Side-chain changes in a minibinder against a Pseudonocardiaceae amidase

The starting design was a minibinder of 72 residues that laid two helices against a surface made mostly of loops on its target, an amidase from Pseudonocardiaceae. All structures here were modelled, and every statement about binding is a prediction drawn from those models, not a measurement.

Target sequence: MRIAITLAAAAIALSACGMPDQDSDQGADGSPQAAPTTETTTSAPATAQTTEKPRSTPSAGTKQVRIVDFVFEPGDITVPVGTTVVWQQLDDSTHTVDFDDGEKSGDMAKGDTYRHTFDTPGKYPYLCFYHPRMTGTVTVTG

Starting design: PLSFRFAGMTKKELKKAIMREIDKVIAAAKKAAMDEARRRGASPEEQKEIEDAFKEINWAVQDAIDAIVDAL

On the binder's first helix, Lys16, Met19 and Arg20 gathered around the target's Phe70, with the two basic residues pairing with its Asp69. Further along, Asp23, Ile26, Ala27 and Lys30 met the target loop running from Phe129 to Arg133. The second helix followed that loop with Phe54, Lys55, Asn58, Trp59 and Gln62, flanked by salt bridges from Glu51 to target Lys104 and from Asp63 and Asp66 to target Arg133. Each round changed the best design so far, called the template.

The first round made I50V, which was predicted to be harmless. Neither side chain at this second-helix position kept a contact with the target, and although the binder moved, the template was retained.

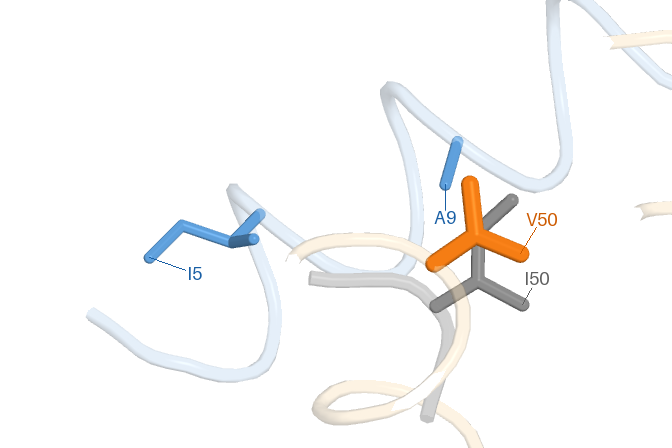
I50V near target Ile5 and Ala9, with the old side chain in gray, the new one in orange and target residues in blue. Each close-up shows one of several predicted models, with close polar atoms joined by dashes; the description keeps to bonds found in a majority of the models.

The second round combined A33V, W59A and Q62L, and the predicted effect was strongly negative. Ala33 had been outside the interface, but Trp59 and Gln62 had both covered target Pro132 and Arg133, and the glutamine had hydrogen-bonded to the Arg133 backbone. The variant could not be placed reliably, so loss of that cover was only a plausible cause.

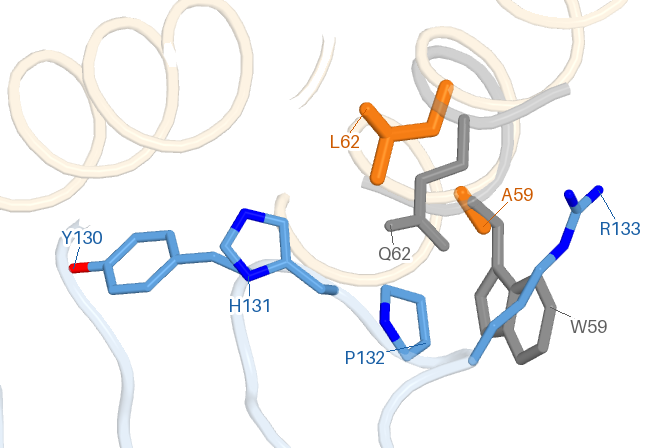
Q62L and W59A overlaid on the earlier pose, beside target Tyr130, His131, Pro132 and Arg133.

In the third round, F54V with K55N was predicted to be very harmful. Both original side chains had rested against target Phe129, and the shorter pair gave no dependable binding arrangement. That ring probably needed more nonpolar surface around it, though neither change was tested alone.

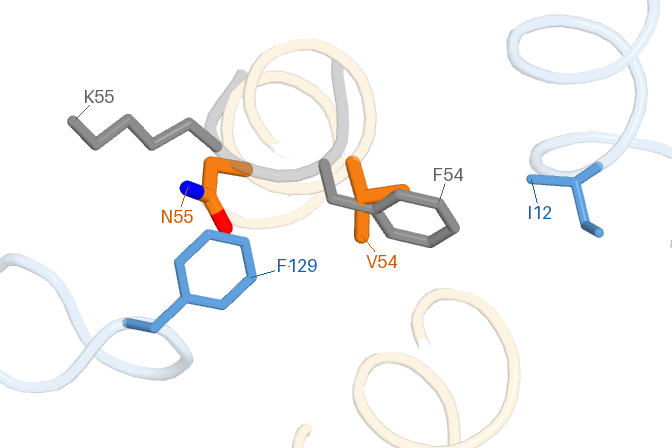
K55N and F54V overlaid on the earlier pose, with target Ile12 and Phe129.

R40Y, in the fourth round, had a neutral predicted effect. This first-helix position made no lasting target contact as arginine or tyrosine, and the starting design remained the template.

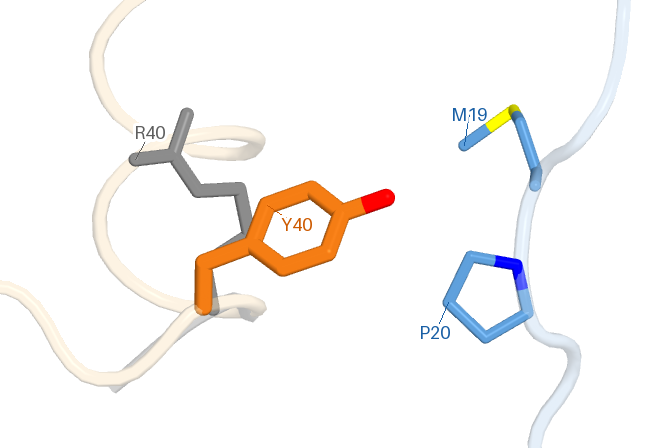
R40Y near the target's Met19 and Pro20, with the old binder superposed on the new pose.

The fifth round introduced A27I, with a strongly positive predicted effect. Alanine had touched only target Tyr130, whereas isoleucine also reached Thr94. As the binder resettled, its Arg20 gained a hydrogen bond to target Ser93 and its Lys30 met Tyr130. The branched side chain seemed to fill space that a methyl group had left empty, and this design became the template.

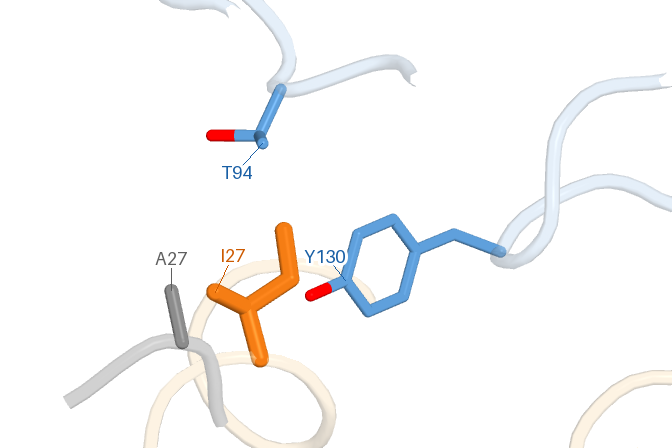
A27I beside target Thr94 and Tyr130.

The sixth round brought E51Y, K55I and W59L, which together were predicted to be helpful. Tyr51 exchanged the salt bridge with target Lys104 for a hydrogen bond to Asp98, while lying against Asp98, Lys104 and Phe129. Ile55 reached target Pro132 as well as Phe129, and Leu59 touched Pro132 and Arg133. Elsewhere, binder Lys30 gained a salt bridge to target Asp107, while the losses included the links from Arg20 to target Asp69 and from Asp23 to target Ser93. Better nonpolar cover of the loop may have outweighed those losses. All three changes were carried forward, their separate contributions unknown.

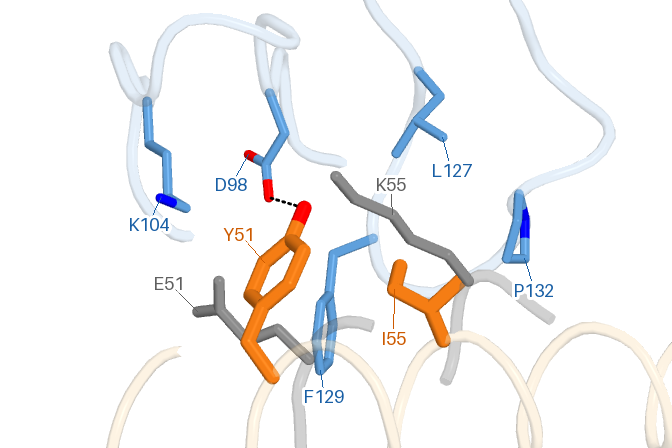
E51Y and K55I among target Asp98, Lys104, Leu127, Phe129 and Pro132.

For D23A and V61I, in the seventh round, the predicted effect was positive. Asp23 had hydrogen-bonded to target His131, whereas alanine sat against Tyr130. Position 61 stayed out of the interface. Binder Arg20 settled against target Asp92 and Ser93, and Lys30 lost its salt bridge. Burying a carboxylate may have cost more than its hydrogen bond returned, although an effect of Ile61 within the binder could not be excluded. Both changes entered the template.

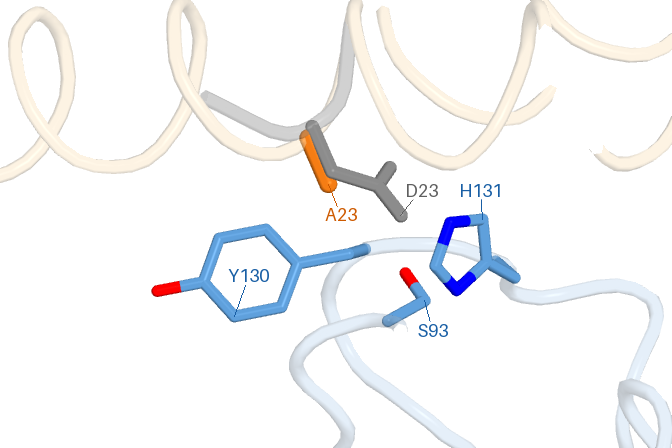
D23A with target Ser93, Tyr130 and His131, the old binder superposed on the new pose.

The eighth round tested Q62L alone, and it was predicted to be harmless. Leucine kept the glutamine's contacts with target His131 and Arg133 but could not hydrogen-bond to the Arg133 backbone, which suggested that this bond was dispensable. With nothing gained, Gln62 stayed.

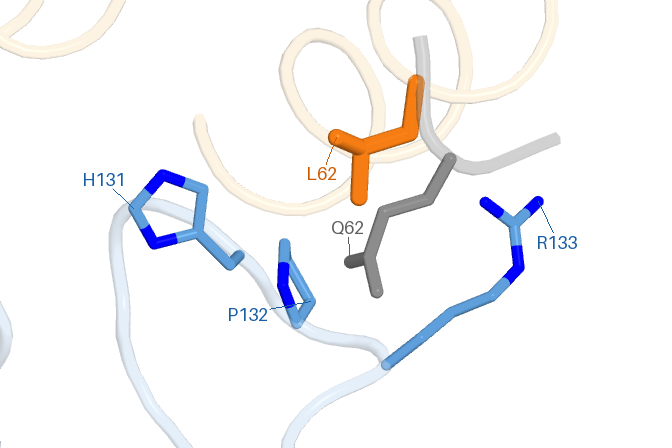
Q62L beside target His131, Pro132 and Arg133.

Pairing R38K with Q62L in the ninth round left the prediction essentially unchanged. Position 38 did not engage the target before or after, and Leu62 now touched only target His131. Neither change was kept.

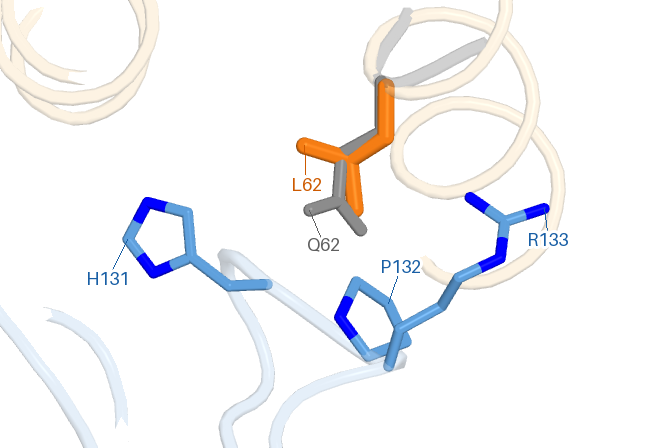
Q62L with target His131, Pro132 and Arg133, the old binder superposed on the new pose.

The tenth round made I55V and Q62Y, a combination predicted to be very harmful. Val55 still touched target Phe129 and Pro132, and Tyr62 still touched target His131 and Arg133. The backbone hydrogen bond was gone, but leucine had lost it without penalty, so the contacts did not explain the decline.

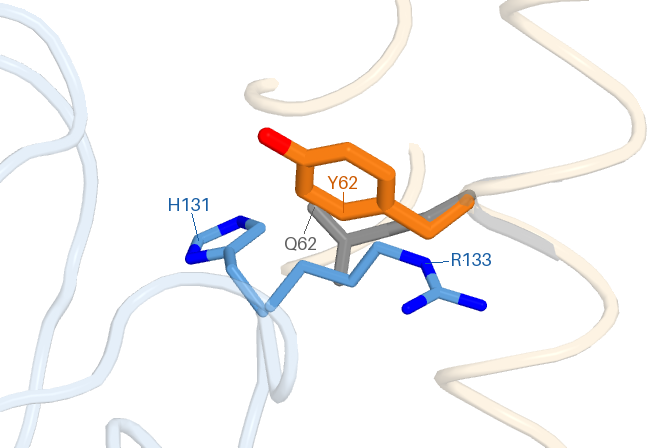
Q62Y with target His131 and Arg133, the old binder superposed on the new pose.

M19E and N58W followed in the eleventh round, with a large negative predicted effect. Met19 had lain against target Phe70 and His131, while Asn58 had hydrogen-bonded to the backbone of target Phe129 and fitted against Tyr130 and Pro132. No trustworthy placement emerged for the variant. A charge against Phe70, a bulky indole in the asparagine's niche, or both could have been responsible.

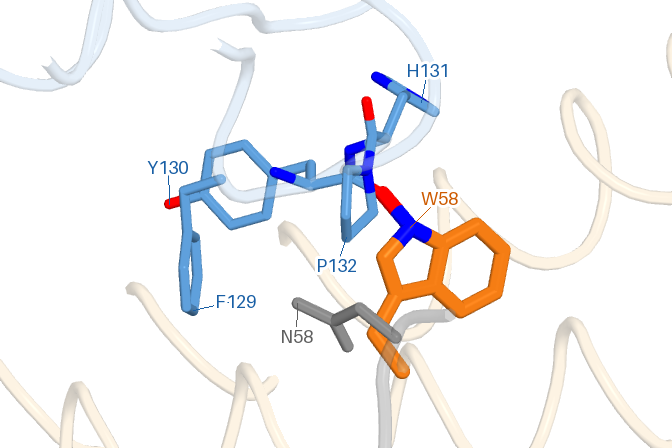
N58W beside target Phe129, Tyr130, His131 and Pro132.

In the twelfth round, R20K with I26K was predicted to be harmful. Lys20 preserved the contacts with target Asp92 and Ser93. Lys26 stayed on target Tyr130, as isoleucine had, and added a hydrogen bond to its backbone. That bond may not have repaid the cost of putting a charge in a nonpolar position.

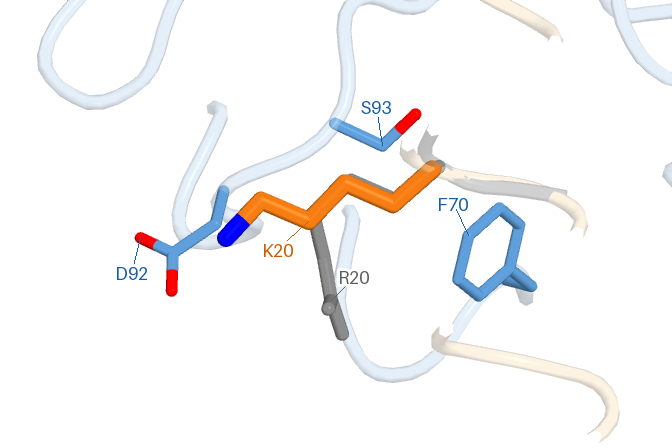
R20K with target Phe70, Asp92 and Ser93, the old binder superposed on the new pose.

The thirteenth round made E45L, whose predicted effect was neutral. Neither residue at this second-helix position held a contact with the target, and the template stood.

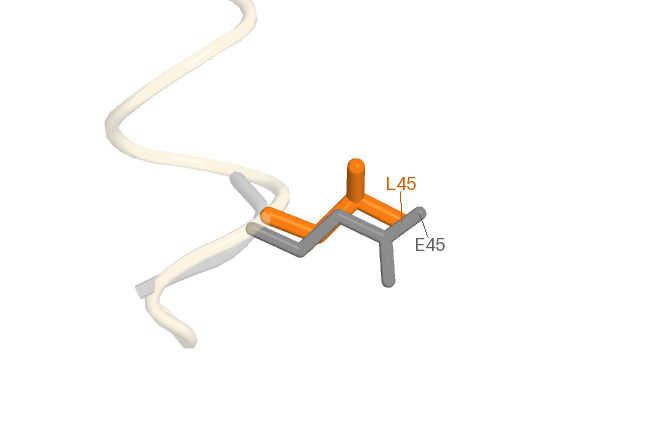
E45L with the old binder superposed on the new pose and no target residue near enough to draw.

M19W and R20K, in the fourteenth round, were predicted to be harmless. Tryptophan kept the methionine's contacts with target Phe70 and His131 and added a backbone hydrogen bond to His131, while lysine kept the arginine's partners. However, binder Ile55 lost target Pro132 and binder Asn58 lost target Tyr130, perhaps cancelling any gain. The pair was not adopted, but its neutrality pointed to I26K as the likelier problem in the twelfth round.

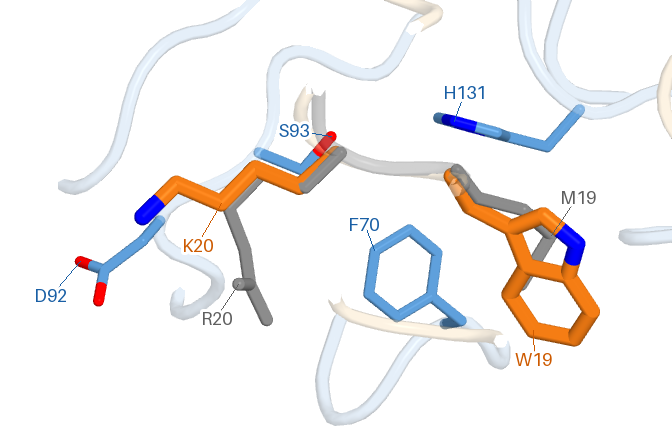
M19W and R20K with target Phe70, Asp92, Ser93 and His131, the old binder superposed on the new pose.

The fifteenth round joined M19W to A33V, with no appreciable predicted effect. The same contacts were gained and lost as in the preceding round, Val33 stayed clear of the target, and the template was retained. Since A33V and Q62L had now each been tolerated, W59A became the main suspect for the second round, although that round had used a different template.

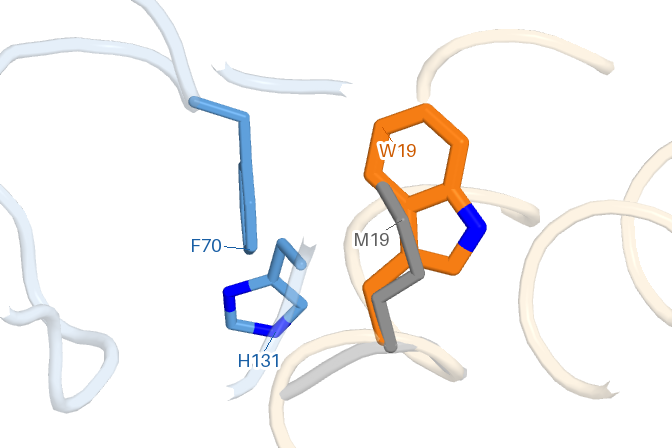
M19W with target Phe70 and His131, the old binder superposed on the new pose.

The sixteenth round combined I27A, K30R and Q62F, and the predicted effect was negative. Arg30 stayed on target Phe129 and added a salt bridge to Asp107 and a hydrogen bond to Tyr130. Meanwhile, Ala27 no longer reached target Thr94, and Phe62 lost both target His131 and the bond to the Arg133 backbone. Reversing A27I probably contributed, given the fifth round, but the three effects could not be separated.

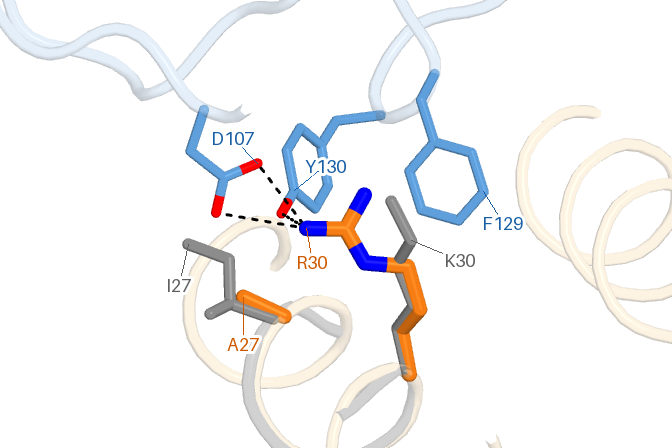
K30R and I27A with target Asp107, Phe129 and Tyr130, the old binder superposed on the new pose.

The best design was therefore the template from the seventh round, carrying D23A, A27I, E51Y, K55I, W59L and V61I. Its interface was modelled with confidence, and it was predicted to bind far better than the starting design.

Final design: PLSFRFAGMTKKELKKAIMREIAKVIIAAKKAAMDEARRRGASPEEQKEIYDAFIEINLAIQDAIDAIVDAL

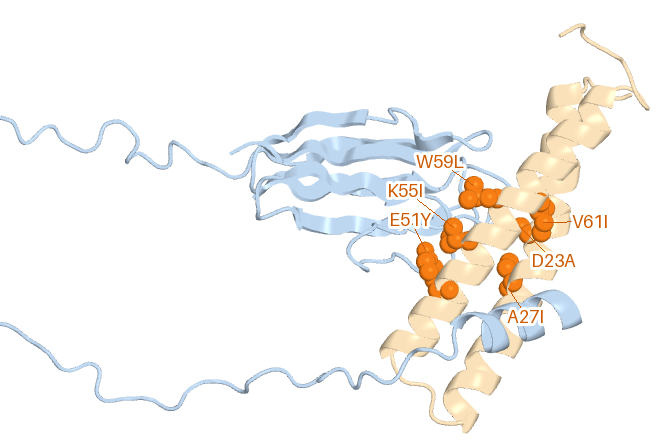
The final complex, with the target in pale blue, the binder in pale orange and side chains that differ from the start as orange spheres.

Overall, the predictions favored a binder that enclosed the target loop from Phe129 to Arg133 in well-fitted, largely nonpolar side chains. The clearest preference was for isoleucine over alanine at binder position 27, spanning target Thr94 and Tyr130, with a small Ala23 and a nonpolar Ile26 alongside. On the second helix, aromatic Tyr51 and Phe54 and aliphatic Ile55 and Leu59 covered target Phe129 and Pro132, while the compact Asn58 bonded to the loop's backbone. Binder position 19 accepted methionine or tryptophan, position 20 arginine or lysine, and position 62 glutamine or leucine. Salt bridges persisted at the edges, from Lys16 to target Asp69 and from Asp63 to target Arg133.

The predictions disfavored designs that shortened binder residues 54 and 55, reduced 59 to alanine, put a charge at 19 or 26, or placed an aromatic ring at 58 or 62, although each warning came from combined changes. Added hydrogen bonds and salt bridges did not ensure a better prediction, and single changes outside the interface made little difference.